# Reading a binder's surface: edits against an HTH iclR-type domain

The target is an HTH iclR-type domain-containing protein from Actinomycetota; domains of this family are best known for binding DNA. The binder is a 75-residue minibinder with three helices.

Target: MRFPHVSDDNPFKVLSPGVESDVLCILGRSPREHSASNIADLTDRSRSQVHMVLQRLVQTELVLRCVLEHWSGYRLNPQHPLTEHVKAIAQLHIQSVTRSTEGA

Starting binder: NNIRISEEEMKRAIDIIGEYPKIKDPEEKEKFYKEKMKEFLKFFYEKMLQKLKEKGDPENEEYIKQIEEALKELN

The predicted pose of the binder on its target:
């Protein structure tokens, strides 16, 4: 499974190596709600940074927050005009740099 | 070899996206999308092309073609 290695083929990192790129990639590749903790685990980023990015994206209405009994779930807003573009970009599995083998 | 991309460019993108929900007039929202968000998508795709072509990695040739087609479709 290649999904656990978002940092290896995340197309948004062409623009930025930051937490925003990881969050957009997860949300663009998965239609279900994710908690901030789940996204942090999947991206190996701090939960507080992920949560801060999610709050900003909710403010833009690109991301929806669904309040559940014990947690908040986040997913792309299907009504936002950029959602289909984020999903399409996320499907571009662009390798970050590498000349794969420099054997040691 | 790690390509450093400006965090500022991603943060500006989120700021531009954040202007969209503040627009209340439906016709102005449509115009903002067509003029600002589509232009920003073109900027994203053009930056991706620039970075991929600078690498010269043959593994990226298929992705370069896909991005070039996406740019044509944004018009």
């Amino acid at each position: 499974m290649r999904f656990p290695h978002v940092s290896d083929d995340n197309p948004f990192k062409v623009l930025s190596p930051g937490v925003e790129s990881d969050v957009l990639c997860i949300l663009g590749r998965s239609p279900r709600e994710h908690s901030a903790s789940n996204i942090a685990d999947l991206t190996d980023r701090s939960r507080s940074q992920v949560h801060m990015v999610l709050q900003r994206l909710v403010q833009t209405e690109l991301v929806l927050r669904c309040v559940l009994e014990h947690w908040s779930g986040y997913r792309l807003n299907p009504q936002h005009p950029l959602t289909e573009h984020v999903k399409a970009i996320a499907q571009l599995h662009i390798q970050s740099v590498t000349r794969s083998t420099e054997g040691a | 070899n790690n390509i450093r991309i400006s965090e500022e460019e991603m943060k500006r993108a989120i700021d531009i996206i954040g202007e969209y929900p503040k627009i209340k007039d439906p016709e102005e929202k449509e115009k903002f999308y067509k003029e600002k968000m589509k232009e920003f998508l073109k900027f994203f795709y053009e930056k991706m092309l620039q970075k991929l072509k600078e690498k010269g990695d043959p593994e990226n040739e298929e992705y370069i073609k896909q991005i070039e087609e996406a740019l044509k479709e944004l018009n």

Every structure and every outcome below is computed from modelled interfaces; none is measured in the laboratory.

The site on the target has three parts. One runs from P11 to L24 and mixes greasy residues (F12, V14, L15) with the acidic E20. The second, R56 to L62, offers a positive charge at R56 and a negative one at E61. The third, H80 to T98, holds L82, H85, I89 and L92, then a polar loop around Q95 and S96. The binder's helix 1 lies near the first two parts, helix 2 crosses the greasy middle, and helix 3 sits by L92 and H93. Each mutant below is compared with the best design so far, which at first is the starting binder.

## I14Y/P21Y

Two helix 1 residues change to tyrosine. Binder I14 packs against target E20, R56 and L57, while binder P21 rests on target E61. Is the double mutant a gain, a loss or neutral for binding?

A loss, and a large one by prediction. The starting binder stays the best design so far. The modelled mutant has no dependable placement on the target, so its new contacts can't be read. Two bulky rings may be too much for surfaces that held smaller side chains, but the pair can't say which mutation matters more.

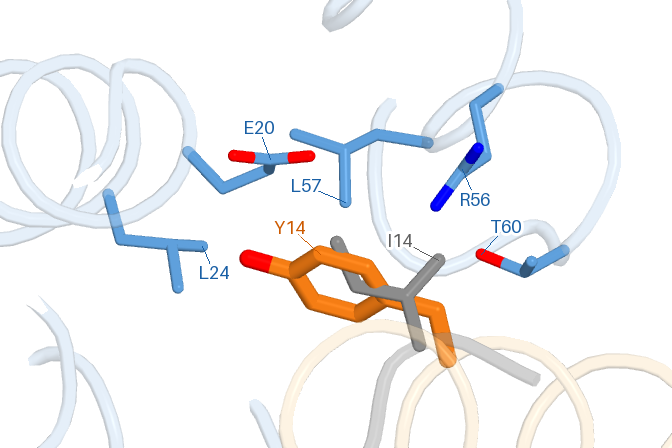
Close-up of the I14Y mutation with target residues E20, L24, R56, L57 and T60; the old side chain is gray, the new one orange and the target blue. Dashes in these pictures mark polar contacts in a single prediction; a bond that most other predictions lack is treated as absent in the text.

## L41Q

Binder L41, in the middle of helix 2, lies against target L82 and H85. The mutation swaps its greasy side chain for a polar one of similar size. What is the expected effect on binding?

It is expected to diminish binding severely, so L41 stays. No trustworthy pose emerges for Q41. The likely reason is polarity: glutamine gives up the greasy contact that leucine offers L82.

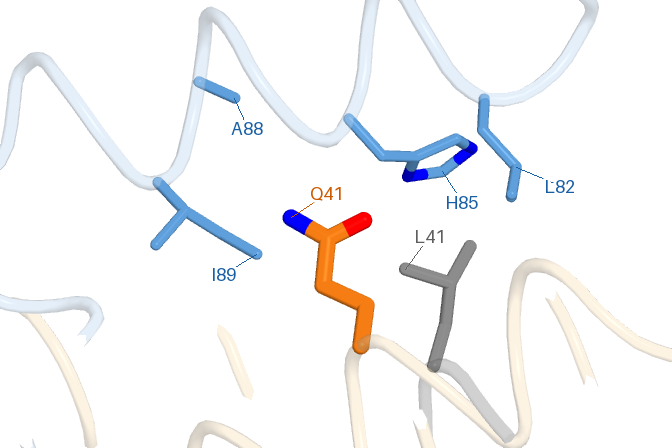
Close-up of the L41Q mutation with target residues L82, H85, A88 and I89.

## N1I/D57E/Q66E

Three mutations arrive together. Binder N1, at the start of the chain, and D57, in the loop before helix 3, have no steady contact with the target. Binder Q66, on helix 3, packs against target L92. Does the triple mutant bind more tightly or more loosely than the best design so far?

More loosely, according to the prediction, and the design is not carried forward. The model gives no reliable view of the new side chains. A negative charge at position 66 would suit greasy L92 poorly, which is one possible reason, but nothing here separates the three mutations.

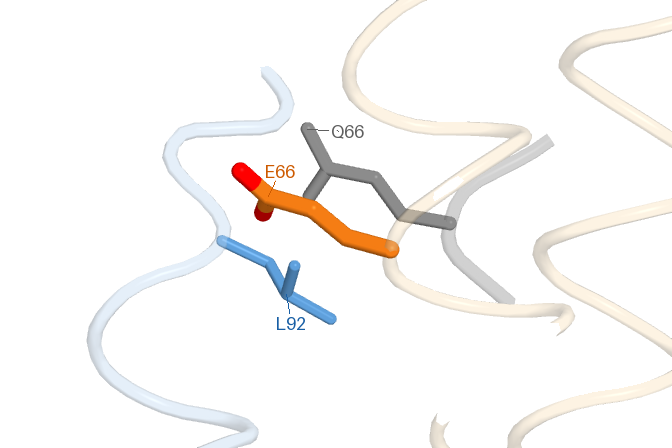
Close-up of the Q66E mutation with target residue L92.

## N1F

Here position 1 changes alone, from a small polar residue to a large aromatic one. Binder N1 still has no steady partner on the target. Would you call this mutation beneficial, detrimental or neutral?

Detrimental, by prediction, so N1 is kept. The mutant's pose is too uncertain to show what F1 does, and the old contacts offer no explanation, since N1 had none to lose.

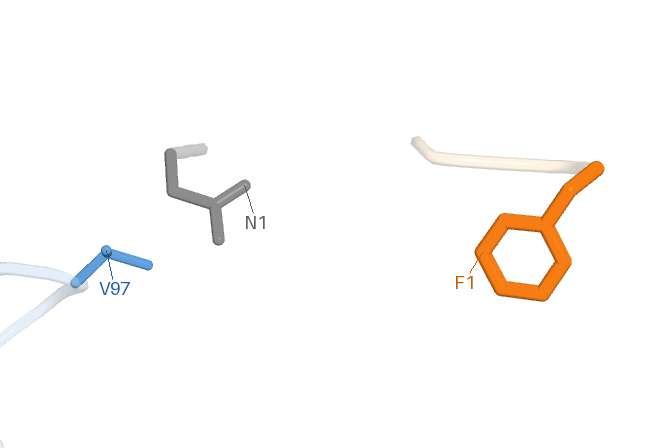
Close-up of the N1F mutation, with the mutant laid onto the earlier design's pose, and target residue V97.

## K11L/D57H/Y63T

Binder K11, on helix 1, only grazes target E20 and R56. D57 has no steady contact. Binder Y63, on helix 3, packs on target L92 and H93, and its side chain hydrogen-bonds to the backbone of H93. Would this triple mutant be preferred over the best design so far?

Yes: it is predicted to bind better, and it becomes the best design so far. L11 now packs on target R56 and L57. The smaller T63 keeps both of the tyrosine's neighbors and the hydrogen bond to the H93 backbone, while H57 still finds no steady partner. The whole pose shifts as well: binder I14 gains target T60 and L62, while I5 loses V14 and L15. Replacing a lysine beside positively charged R56 may help, but the three mutations share the credit.

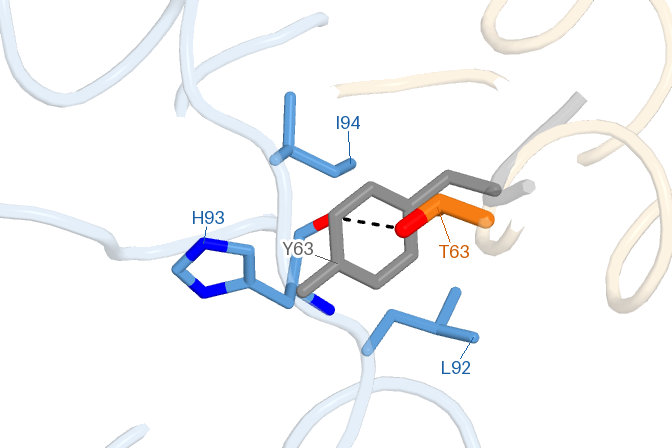
Close-up of the Y63T mutation with target residues L92, H93 and I94.

## F44E

Binder F44, on helix 2, now sits among target F12, L15 and I89. The mutation replaces its aromatic ring with a negatively charged side chain. How does the mutant compare with the best design so far?

It is predicted to bind far worse, and F44 stays. No confident placement survives to show where E44 goes. The probable cause is simple: a charge is poorly matched to three greasy neighbors.

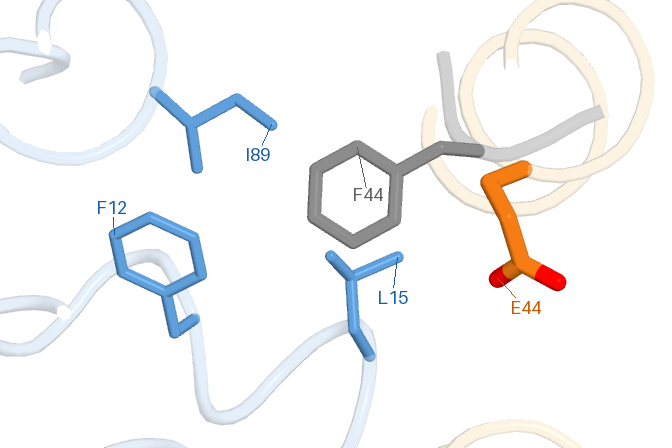
Close-up of the F44E mutation with target residues F12, L15 and I89.

## P21A

In the shifted pose, binder P21, near the end of helix 1, packs against target P81. The mutation puts the small side chain of alanine there. Gain, loss or neutral?

A gain, and a large one in the predictions, so A21 is carried forward. A21 packs on target T60 and E61 instead of P81. The pose shifts again, with binder M10 reaching S16 and L24 and I14 reaching E20, while L11 loses R56 and I5 loses a backbone hydrogen bond with L15. A small residue probably lets this end of the helix settle against T60 and E61.

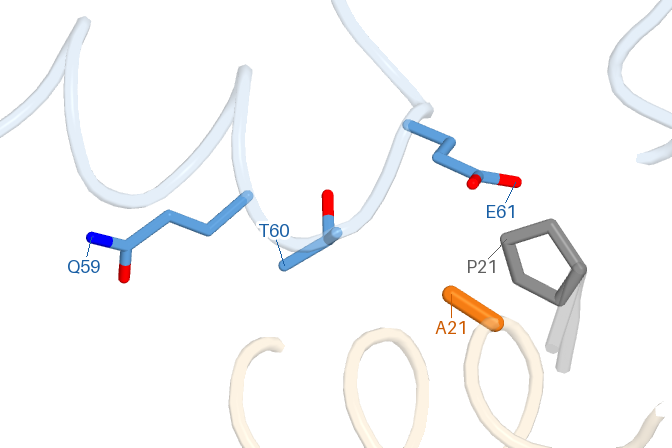
Close-up of the P21A mutation, with the old binder laid onto the new pose, and target residues Q59, T60 and E61.

## L41Q, on the new background

The same mutation is now made in a different design. Binder L41 still packs on target L82 and H85. What effect on binding would you expect this time?

Binding is expected to weaken greatly, as before, and L41 remains. Once more the model finds no dependable pose. The changes elsewhere in the binder have not made this spot tolerant of a polar side chain, which fits the idea that L82 wants a greasy partner.

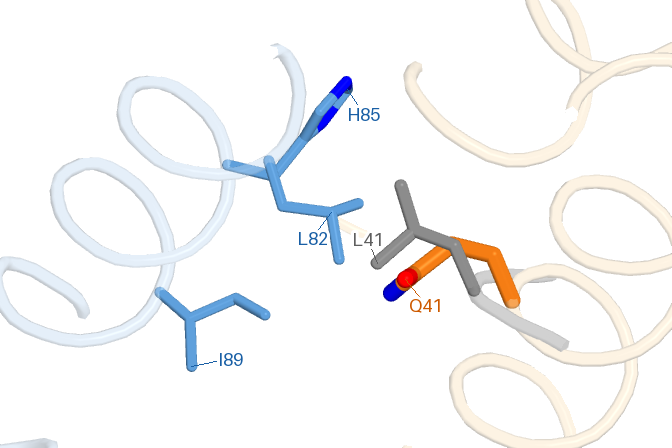
Close-up of the L41Q mutation, with the mutant laid onto the earlier design's pose, and target residues L82, H85 and I89.

## M48L

Binder M48, on helix 2, touches target P11, V14, I89 and L92. Leucine is also greasy, but shorter and branched. Does the mutant hold the target more tightly or more loosely?

More tightly, the prediction says, and L48 joins the best design so far. Yet L48 touches only P11 and V14, and binder Y20 loses its contact with target H80. The contacts don't explain the improvement; all they show is that a greasy residue is kept at a greasy spot.

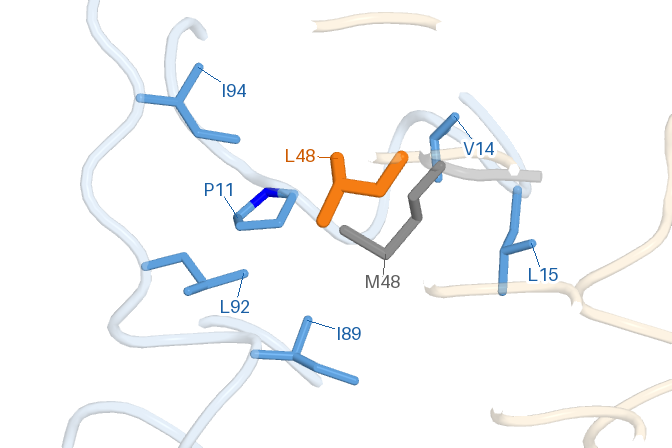
Close-up of the M48L mutation with target residues P11, V14, L15, I89, L92 and I94.

## I14Y

Position 14 now changes alone. Binder I14 packs on target E20, R56 and L57, and tyrosine would bring a larger, aromatic side chain with a polar tip. Is the mutation beneficial, detrimental or neutral?

Strongly detrimental, as modelled, so I14 stays. Y14 still packs on E20 and R56 but loses L57. Nearby, binder M10 loses S21 and L24, although Y20 regains H80 and L48 picks up I94. Tyrosine's extra bulk is the likely problem, since it may push neighboring contacts apart.

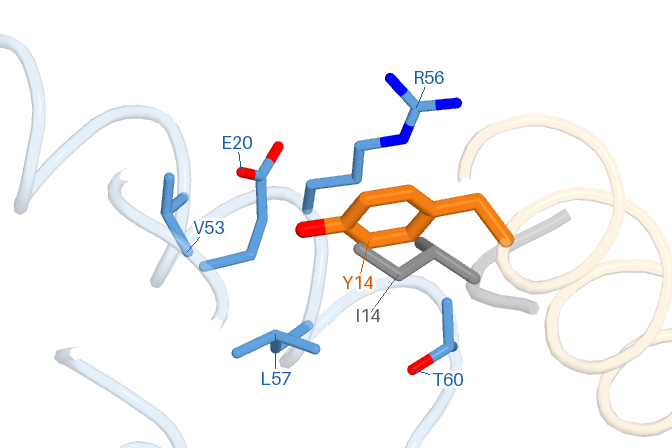
Close-up of the I14Y mutation with target residues E20, V53, R56, L57 and T60.

## E59K

Binder E59, at the start of helix 3, packs on target Q95. The mutation reverses its charge. Would the mutant be preferred over the best design so far?

Neither is preferred: predicted binding is about the same, and E59 is retained. K59 packs on Q95 just as E59 did, and binder Y20 gains a contact with H80. Because Q95 carries no charge, reversing the sign opposite it probably matters little.

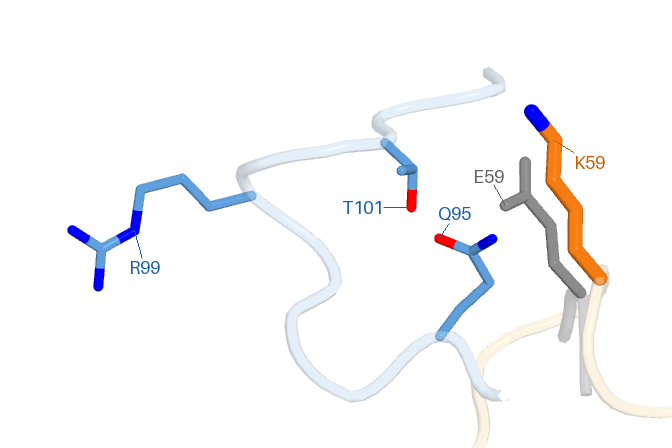
Close-up of the E59K mutation with target residues Q95, R99 and T101.

## L11N/K55M

Two helices change at once. Binder L11, on helix 1, now merely brushes target E20 and R56, and binder K55, at the end of helix 2, skims target S96. How does the double mutant compare with the best design so far?

It is predicted to bind better, and both mutations are carried forward. N11 makes two hydrogen bonds to R56, one from its backbone and one from its side chain, and M55 packs properly on S96. Binder I5 also regains L15 and forms backbone hydrogen bonds with L15 and S16, while M10 gives up L15, S21 and L24. A polar side chain plausibly suits charged R56, but the two mutations were not tested apart.

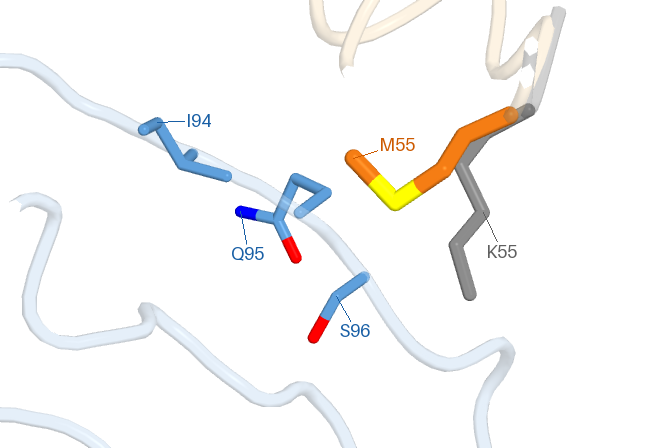
Close-up of the K55M mutation with target residues I94, Q95 and S96.

## E7D/L48M

Binder E7, on helix 1, sits close to target E20, which has the same negative charge. Binder L48 now packs on target V14, L15 and I94. The mutations shorten the first side chain and return the second to methionine. Gain, loss or neutral?

A loss, by prediction, so E7 and L48 stay. D7 hydrogen-bonds to target S16, and M48 touches P11, V14, I89 and L92. Binder M10 also regains L15, S21 and L24, but I5 loses its backbone hydrogen bonds with L15 and S16, and K47 loses L15. Those losses may outweigh the gains. The result agrees with the earlier preference for leucine at 48, though E7D could be responsible.

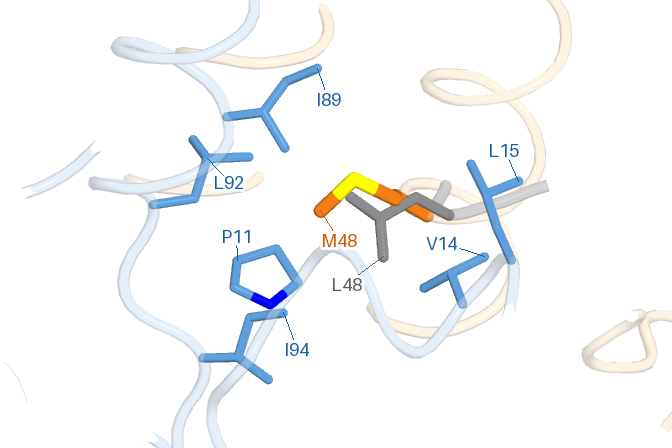
Close-up of the L48M mutation with target residues P11, V14, L15, I89, L92 and I94.

## M10H

Binder M10, on helix 1, packs on target E20. The mutation exchanges a flexible, greasy side chain for a more polar aromatic ring. What is the expected effect on binding?

It is expected to diminish binding, and M10 is kept. H10 still packs on E20, so the direct contact looks unchanged. The difference lies nearby: I5 loses its backbone hydrogen bond to S16, and N11 loses a hydrogen bond to R56. Those losses probably count for more than the new contact between binder R4 and target P17.

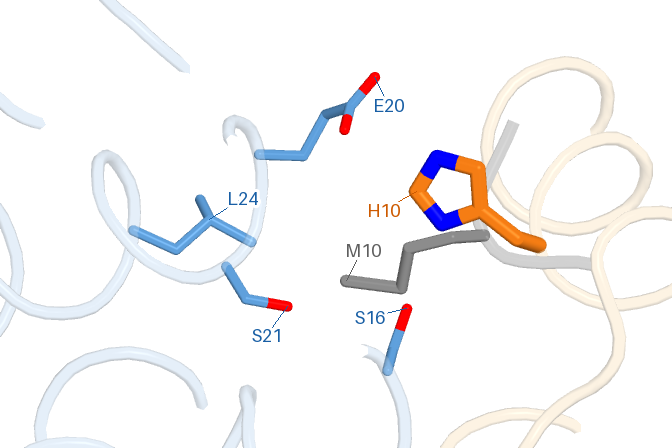
Close-up of the M10H mutation with target residues S16, E20, S21 and L24.

## A21L

Binder A21 packs on target T60 and E61. Leucine would add bulk without adding polarity. Does this mutant bind more tightly or more loosely than the best design so far?

Much more loosely, the model predicts, and A21 stays. No reliable pose is left to inspect. Since leucine is greasy like alanine, its greater size is the likeliest culprit.

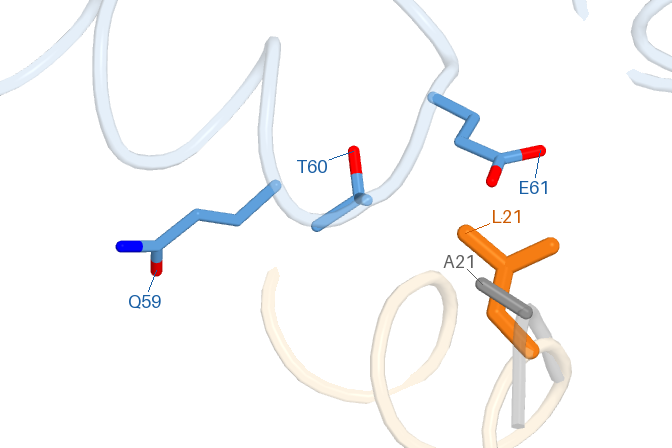
Close-up of the A21L mutation with target residues Q59, T60 and E61.

## L41G/E59Q

Binder L41 packs on target L82 and H85, and E59 packs on target Q95. The first mutation removes a side chain entirely; the second removes a charge. Is the pair beneficial, detrimental or neutral?

Highly detrimental, by prediction, so neither mutation is kept. G41 has no steady contact with the target, whereas Q59 still packs on Q95. Binder I5 also loses its backbone hydrogen bonds with L15 and S16. The empty space left at 41 is the likelier cause, although the pair doesn't prove it.

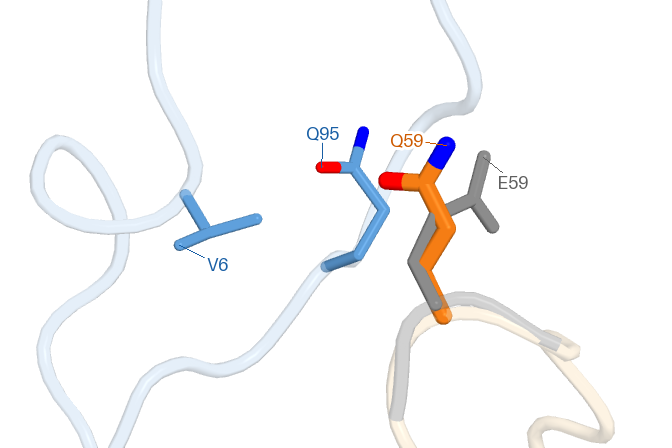
Close-up of the E59Q mutation with target residues V6 and Q95.

## F44Q

Binder F44 packs on target F12, L15 and I89. Glutamine is polar but uncharged. Would this mutant be preferred over the best design so far?

No, the best design so far is predicted to bind better, and F44 remains. Q44 makes only slight contact with L15. Binder Y45 gains a hydrogen bond to target H85, but I5 loses its contacts with L15 and S16. A polar side chain probably can't replace the ring among such greasy neighbors.

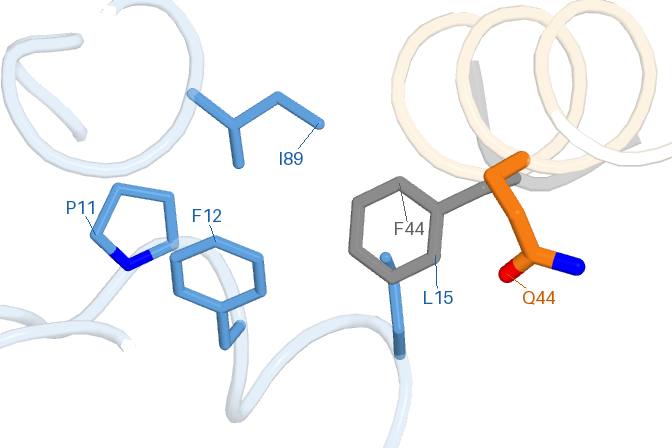
Close-up of the F44Q mutation with target residues P11, F12, L15 and I89.

## The design that remains

The best design overall is the one formed by L11N/K55M. It differs from the starting binder by K11N, P21A, M48L, K55M, D57H and Y63T, and it is predicted to bind far better.

Final binder: NNIRISEEEMNRAIDIIGEYAKIKDPEEKEKFYKEKMKEFLKFFYEKLLQKLKEMGHPENEETIKQIEEALKELN

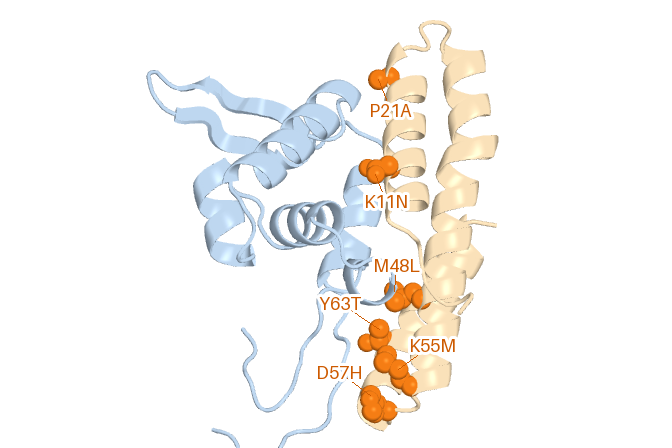
The whole final complex, with the target in pale blue, the binder in pale orange and the side chains that differ from the start as orange spheres.

## What this target wants from a binder

The predictions favor a greasy helix 2. Position 41 should carry leucine against L82 and H85: glutamine fails there on two backgrounds, and glycine fails in a pair. Position 44 should carry phenylalanine among F12, L15 and I89, since both a charged and an uncharged polar replacement are predicted to weaken binding. At 48, leucine is favored over methionine, though the contacts don't say why.

Helix 1 needs careful sizing. Isoleucine suits position 14, where tyrosine is predicted to be costly. Position 21 wants something small: alanine outperforms proline and leucine, and tyrosine also fares badly in a pair. Methionine is preferred to histidine at 10. Asparagine at 11 appears to suit R56, but it arrived together with K55M, so its own share is unknown. Binder D15, which forms a salt bridge with R56, was never changed; keeping it is sensible but untested.

The edge near Q95 is more forgiving. Position 59 accepts a reversed charge with little predicted effect. Threonine at 63 keeps the contacts of tyrosine, although its benefit can't be separated from its companions.

What to avoid, then, is polarity or charge facing the greasy middle, bulk at 14 or 21, and an empty space at 41. Phenylalanine at position 1 is also disfavored, for reasons the contacts don't reveal. It pays to look beyond the mutated residue too: several of the weaker mutants also lose the backbone hydrogen bonds that I5 makes with L15 or S16.